Editing a minibinder against pleckstrin homology domain-containing family J member 1

The starting design is a 78-residue minibinder with three helices, modelled with its first and third helices against the target. That target is pleckstrin homology domain-containing family J member 1 from Mirini, or possibly one domain of it.

Target sequence: MRFNERQVCLLAQQIPDLEDRLYLKKKCPGSFKKEVFKHRWFRLKYNMLFYFKIADTGQVSEEPDGVIFLADCTARTEYDGGAPFTFSLTFGGTFDKILILATRDQEALSKWIAAINNASYDLLRQRVRLLRQQLAFARS

Starting design: QRRRFKSLLEEFLKALFPDDRKSIKKLIRIFAALLDDDDDDEDDDERRRRQRELQQAVNSLKEFIEILELQEELKKAR

This is the structural model for those sequences.
């Protein structure tokens, strides 16, 4: 599998789609350990959600703490997530691992849910098909 | 277990945050290494899962590039 140089340059010129400080809590079914929100700097780019530790000084770590692949991910408002303005991430239509993220307000909540759901592979393929139809019509 | 996947993923992440032209070389090298990787110090199920996850990310990046190219072509056609 290969990218050509033009494709890599296009990726390199993209700014992050969204970034913010969010609070993350991992919820594993069957675990009764107390789970607490940890704050991280989140950066969404394409179908990948990277997160970074934030030092007490406020400095964002240069190395990522983790990455969440969004291709088969669904984001939904979580009304019982342990904080206001929370959403959940589930993967592959299963509930084996559930990530809970809290945002600062309703605007951020809506923006993050929409951005994450729009990063799904199936929606990206639909966008490609739509753009190809639009291009064919514009050229006809 | 070596941390080969994590180390290459970290290089990939640095490439995706691109104020650095070196990210082009790193991106190509990271993908080539991860897809051809014969890391023998992890179990097969975990390795297969991580390779599948990376392959999905690569496929989605191709779709993002296609969208960008189509949008540019559509602007020219209008």
């Amino acid at each position: 599998m290969r990218f050509n140089e033009r494709q890599v340059c296009l990726l390199a010129q993209q700014i992050p789609d969204l970034e913010d400080r969010l609070y993350l809590k991992k919820k594993c079914p069957g675990s009764f350990k107390k789970e607490v929100f940890k704050h991280r700097w989140f950066r969404l780019k394409y179908n990948m959600l990277f997160y970074f530790k934030i030092a007490d000084t406020g400095q964002v770590s240069e190395e990522p703490d983790g990455v969440i692949f969004l291709a088969d991910c669904t984001a939904r408002t979580e009304y019982d997530g342990g904080a206001p303005f929370t959403f959940s991430l589930t993967f592959g239509g299963t509930f084996d691992k559930i990530l809970i993220l809290a945002t600062r307000d309703q605007e951020a909540l809506s923006k993050w849910i929409a951005a994450i759901n729009n990063a799904s592979y199936d929606l990206l393929r639909q966008r490609v098909r739509l753009l190809r139809q639009q291009l064919a019509f514009a050229r006809s | 277990q070596r941390r080969r996947f994590k180390s290459l993923l970290e290089e990939f992440l640095k490439a995706l945050f691109p104020d650095d032209r070196k990210s082009i070389k790193k991106l190509i090298r990271i993908f080539a290494a991860l897809l051809d990787d014969d890391d023998d110090d992890e179990d097969d199920d975990e390795r297969r899962r991580r390779q599948r996850e990376l392959q999905q990310a690569v496929n989605s990046l191709k779709e993002f590039i296609e969208i960008l190219e189509l949008q540019e072509e559509l602007k020219k056609a209008r």

On binder helix 1, Phe12, Leu16 and Phe17 cover a patch of target strands that includes Met48, Phe50 and Phe52. Binder helix 3 runs from target Phe69, past the loop bearing Tyr46 and Asn47, to a target helix presenting Val128, Leu131 and Leu135. There, binder Glu66 and Glu73 form salt bridges with target Arg132 and Arg139.

Every structure and binding outcome here comes from computation, not from experiment. Each mutant is made from the baseline, meaning the best design so far, and is compared with it.

1. What does V58E do in binder helix 3? Result: Computed binding goes down, and the edit is dropped. Binder Val58 rests against target Met1, whereas the glutamate finds no lasting partner. The pose shifts, adding a salt bridge from binder Arg52 to target Asp96 but separating binder Ser60, Leu61 and Lys62 from target Asn47, Tyr46 and Met1, respectively. The new charge pair apparently does not make up for the lost packing.

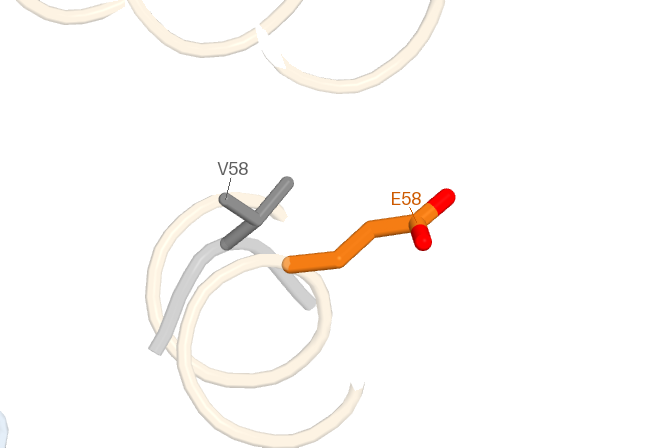
V58E with the old binder laid onto the new pose and no target residue near enough to draw; close-ups show the old side chain in gray, the new one in orange and target residues in blue. In every panel, a dashed line is a polar contact in that particular model; the text counts only contacts that most of the models share.

2. How does the design respond to L61V, a shorter side chain in helix 3? Result: The edit is predicted to be harmless, and the baseline stays. Binder Leu61 lies against target Phe3 and Tyr46, while valine only grazes Phe3. Contacts from binder Val58 to target Met1 and binder Leu68 to target Gln14 also lapse, which suggests that these are dispensable on their own.

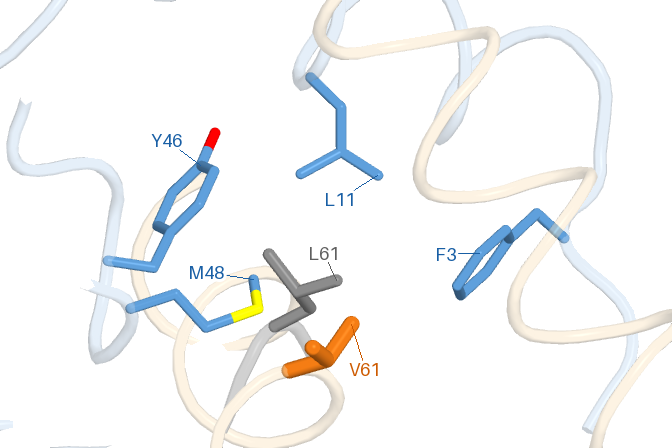
L61V beside target Phe3, Leu11, Tyr46 and Met48.

3. What follows from L27A in helix 2 together with F64L in helix 3? Result: The mutant scores about level with the baseline and is not kept. Binder position 27 has no steady contact with the target in either form. At position 64, leucine retains the phenylalanine's contacts with target Tyr46 and Leu124 but loses Asn47, so an aromatic ring seems optional in this pose.

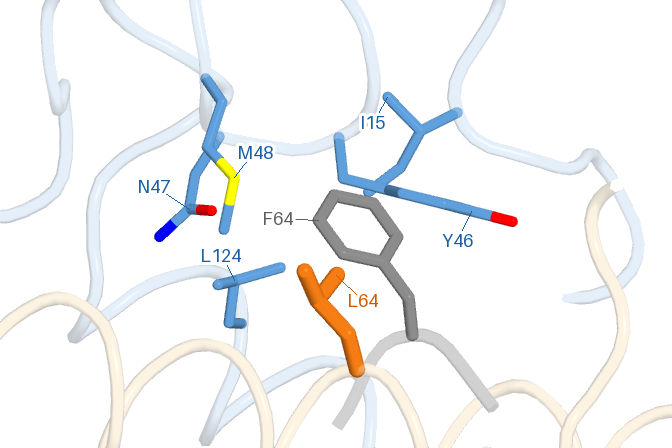
F64L among target Ile15, Tyr46, Asn47, Met48 and Leu124.

4. What about the neighbouring helix 3 edits L61Q and K62F? Result: This is a far poorer predicted binder, and both edits are discarded. In the baseline, binder Leu61 meets target Phe3 and Tyr46, and binder Lys62 meets target Met1. The mutant cannot be placed reliably. Since valine is tolerated at position 61, a polar amide beside those rings is a plausible cause, but its effect cannot be separated from that of the new phenylalanine.

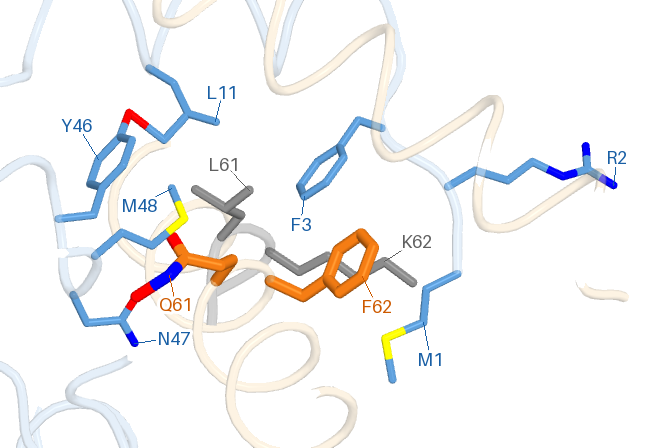
L61Q and K62F with nearby target residues, including Met1, Phe3 and Tyr46.

5. What happens with L74A, near the end of helix 3? Result: Computed binding goes down sharply, so leucine stays. Binder Leu74 sits against Gln134 and Leu135 on the target helix, and with alanine no trustworthy pose emerges. A lone methyl group is probably too short to cover this surface.

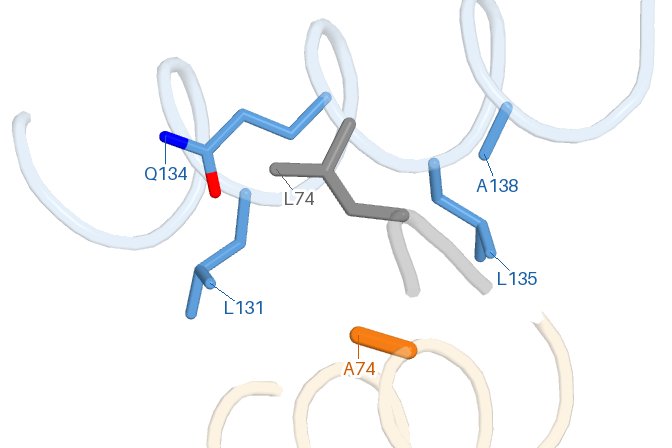
L74A facing target Leu131, Gln134, Leu135 and Ala138.

6. How does I67F, also in helix 3, fare? Result: It is predicted to be very harmful and is rejected. Binder Ile67 nestles among target Arg127, Val128 and Leu131. Phenylalanine is also hydrophobic, but its larger, rigid ring may not fit between the helices. The mutant's placement is too uncertain to confirm this.

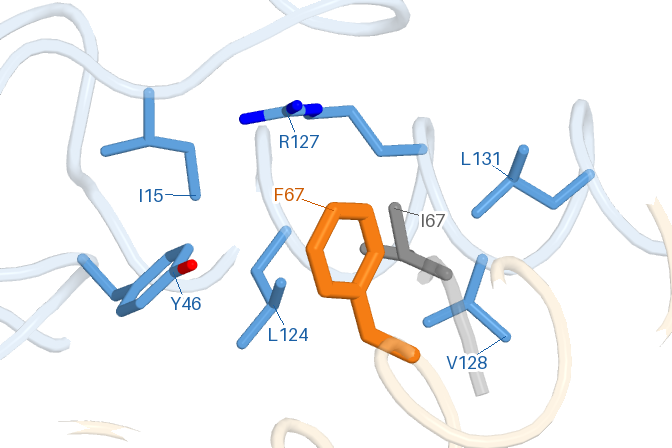
I67F with surrounding target residues, including Tyr46, Arg127, Val128 and Leu131.

7. What comes of P18F at the end of helix 1 plus R78Q at the binder's C-terminus? Result: Computed binding is essentially unchanged, and neither edit is carried forward. Binder Pro18 touches target Ala12 and binder Arg78 brushes target Gln134, while neither replacement holds a steady contact. The pose shifts, and binder Phe17 leaves target Phe50 as binder Val58 and Lys62 leave target Met1. The contacts do not explain why these losses cost so little.

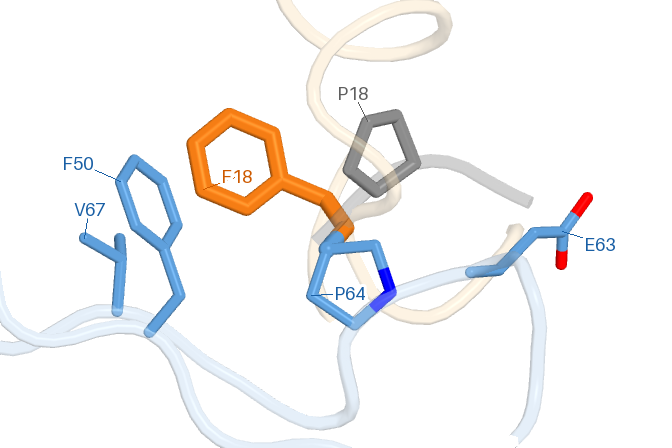
P18F with target Phe50, Glu63, Pro64 and Val67, the old binder laid onto the new pose.

8. What is the effect of S60M and E72I, both in helix 3? Result: The mutant scores far below the baseline and is set aside. Binder Ser60 lies against target Asn47, and binder Glu72 only skims target Leu10. After the edits there is no dependable model of the complex. Methionine may crowd the target loop, or losing the glutamate's charge may matter, but neither edit is tested alone.

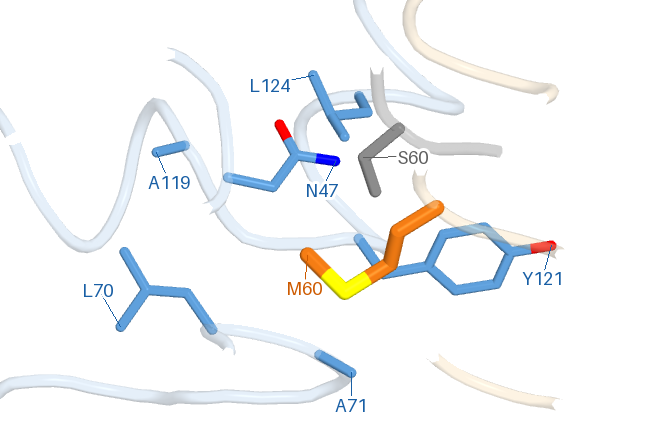
S60M with nearby target residues, including Asn47, Tyr121 and Leu124.

9. What do F31W and L35W do in helix 2? Result: The pair is predicted to be harmless, and the baseline is retained. Neither original residue engages the target steadily. Binder Trp31 now reaches target Phe69, while Trp35 remains without a partner. The extra aromatic contact brings no evident net gain.

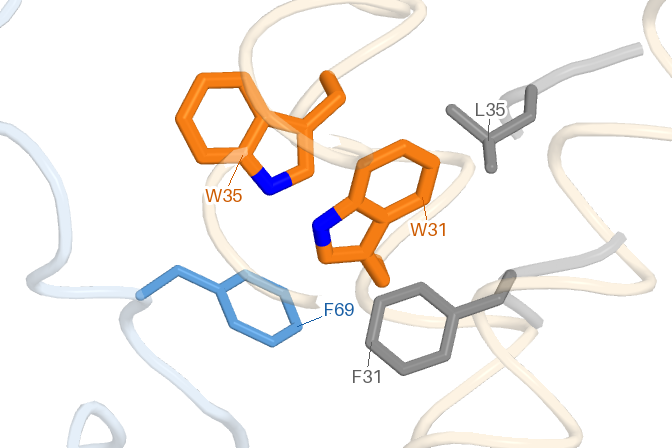
F31W and L35W with target Phe69, the old binder laid onto the new pose.

10. What happens when P18D in helix 1 accompanies L74Y in helix 3? Result: Computed binding goes up sharply, and this mutant becomes the baseline. Binder Asp18 gives up the proline's contact with target Ala12. Binder Tyr74 loses the leucine's contact with target Leu135, but lies against Gln134 and hydrogen bonds to it. The binder also adopts a different pose, in which its Phe5, Lys6 and Leu9 engage the target stretch from Pro64 to Phe69. Tyrosine may supply the reach that alanine lacks, and replacing proline may free the backbone at the end of helix 1. The credit belongs to the pair, since neither edit is isolated.

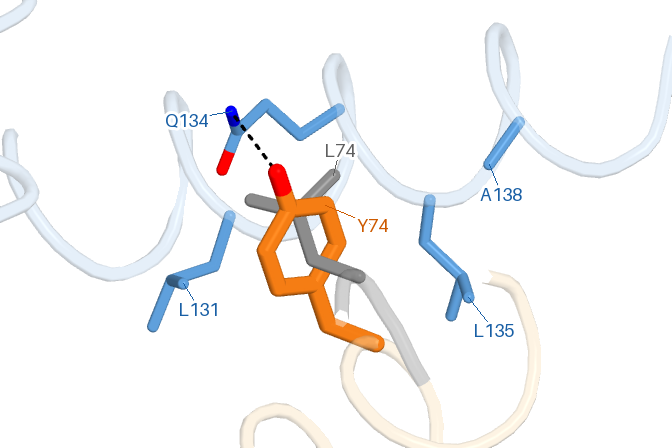
L74Y facing target Leu131, Gln134, Leu135 and Ala138.

11. How does this baseline take L16Q in helix 1 with E66N in helix 3? Result: The mutant is a much poorer predicted binder and is dropped. Binder Leu16 covers target Lys45, Met48 and Phe50, whereas glutamine merely brushes Ile15. Binder Asn66 touches target Val128 but lacks the glutamate's salt bridge to Arg132. The pose shifts, bringing binder Ile24 and Leu27 onto target Tyr46, while binder Lys6 loses target Asp65 and binder Leu9 loses target Pro64 and Gly66. The lost hydrophobic cover, the lost charge or both could be responsible.

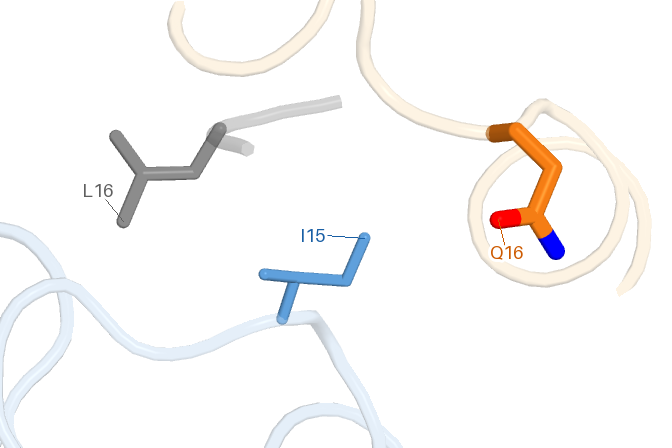
L16Q with target Ile15, the old binder laid onto the new pose.

12. What does I24L do in helix 2? Result: It is predicted to be very harmful, so isoleucine stays. Binder Ile24 has no lasting target contact, yet the mutant has no reliable pose. The contacts do not explain this, although altered branching might disturb packing within the binder.

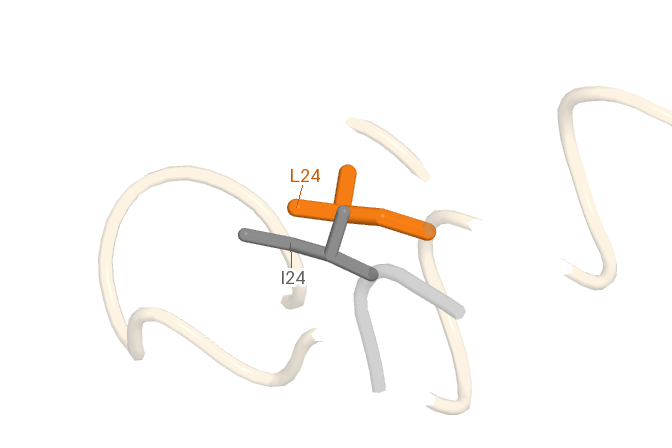
I24L, with no target residue near enough to draw.

13. What follows from F64Y, which adds a hydroxyl in helix 3? Result: The mutant scores above the baseline and replaces it. Binder Tyr64 lies against target Lys45 and Tyr46, just as phenylalanine does in this pose. Next door, binder Glu63 gains a hydrogen bond to target Tyr46, while binder Tyr74 loses its hydrogen bond to target Gln134. The benefit may be indirect, with the ring preserving the packing while its neighbour settles against the target loop. The Tyr74 hydrogen bond appears not to be essential.

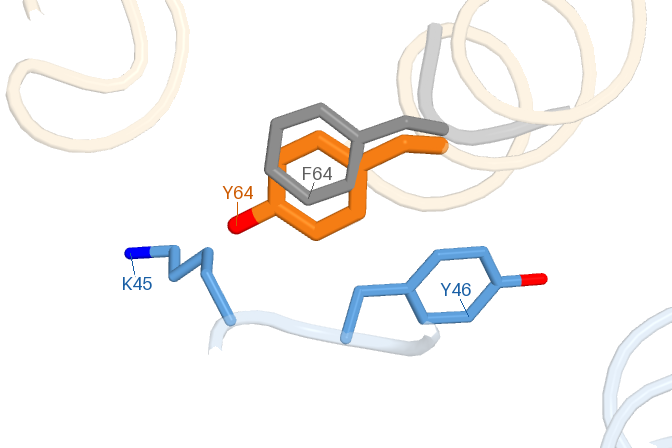
F64Y beside target Lys45 and Tyr46.

14. How does A57N in helix 3 fare? Result: Computed binding goes down a long way, and alanine is retained. Both side chains touch target Phe69, and asparagine adds a hydrogen bond to target Asn47. The pose shifts, however. Binder Tyr64 gains target Leu124 and binder Ile67 gains target Arg127 and Leu131, but binder Phe5, Lys6 and Leu9 lose target Val67, Asp65 and Pro64, respectively. The larger side chain may tilt the binder at the expense of helix 1.

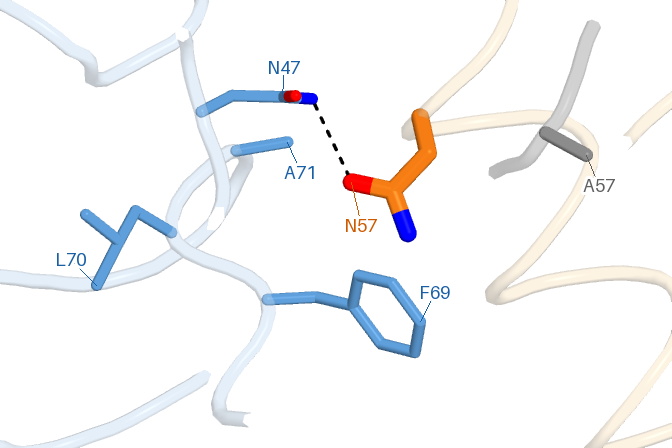
A57N among target Asn47, Phe69, Leu70 and Ala71.

15. What about D38E, in the loop between helices 2 and 3? Result: Computed binding holds about steady, and the edit is not adopted. Neither acidic side chain engages the target, which fits the neutral outcome. Binder Leu70 loses its contact with target Leu131 at no apparent cost.

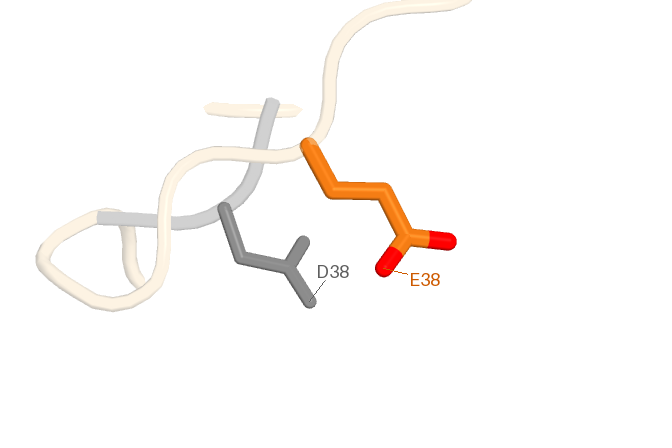
D38E, with no target residue near enough to draw.

16. What is the effect of L70Q in helix 3? Result: The mutant scores far below the baseline and is discarded. Binder Leu70 fits against target Leu131, Arg132 and Leu135, and with glutamine the binder cannot be placed with any certainty. A polar amide is probably a poor match for the two target leucines.

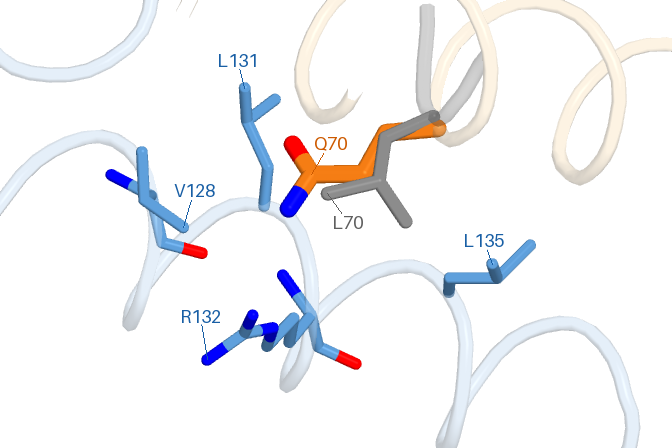
L70Q with target Val128, Leu131, Arg132 and Leu135, the mutant laid onto the earlier design's pose.

17. What comes of R47S, early in binder helix 3? Result: This is a far poorer predicted binder, so arginine stays. Neither side chain has a steady target partner, yet binder Phe5 loses target Val67 and Phe69, and binder Lys6 loses its salt bridge to target Asp65. The effect seems indirect: serine favors helices less than arginine does, and it removes a positive charge near the binder's very acidic loop.

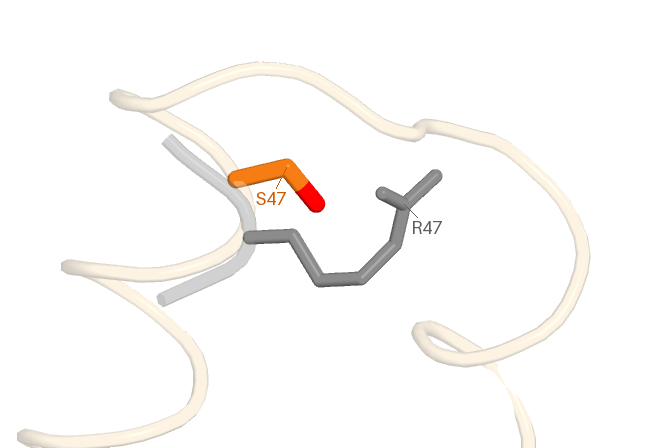
R47S, with no target residue near enough to draw.

18. What does A77R do at the tip of helix 3? Result: It is predicted to be very harmful and is not kept. Binder Ala77 lightly touches target Ala138, and the mutant yields no credible pose. A long, positive side chain might crowd that spot or be repelled by nearby target Arg139.

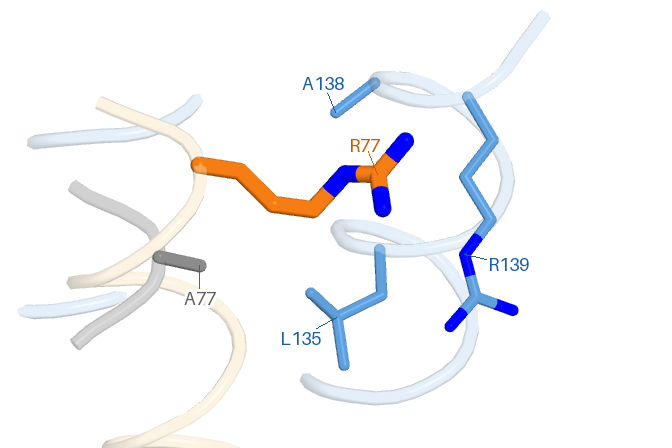
A77R facing target Leu135, Ala138 and Arg139.

The best design overall is mutant 13, which carries P18D, F64Y and L74Y. It is a far better predicted binder than the starting design, and its interface is modelled with confidence.

Final design: QRRRFKSLLEEFLKALFDDDRKSIKKLIRIFAALLDDDDDDEDDDERRRRQRELQQAVNSLKEYIEILELQEEYKKAR

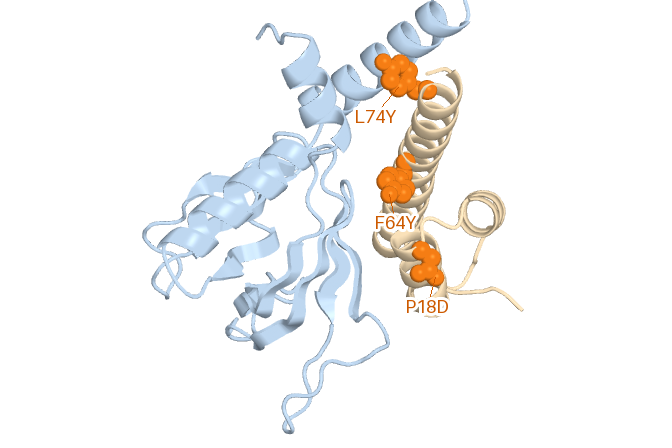
The whole final complex, with the target in pale blue, the binder in pale orange and the side chains that differ from the start as orange spheres.

What does this target want from a binder? The predictions favor hydrophobic cover on both its strands and its helix, bordered by complementary charges. On binder helix 1, Phe5, Leu9, Phe12, Leu13, Leu16 and Phe17 spread over the target surface around Met48, Phe50, Val67 and Phe69. Binder Lys6 and Asp19 flank them, pairing with target Asp65 and Lys45.

Along binder helix 3, the predictions favor small residues at 57 and 60, near target Phe69 and Asn47, and tyrosine at 64, beside target Tyr46. Against the target helix they favor aliphatic side chains at binder positions 67 and 70 and a large one at 74, where tyrosine together with Asp18 does best. Binder Glu63, Glu66 and Glu73 match target Arg125, Arg132 and Arg139.

The predictions argue against making the binder's hydrophobic face polar, shrinking position 74 to alanine, or adding bulk at 57, 67 or 77. A new hydrogen bond or salt bridge may not pay if the pose shifts and other contacts are lost. Binder Ile24 and Arg47 are also best retained, since computed binding can fall steeply through residues that make no steady contact with the target.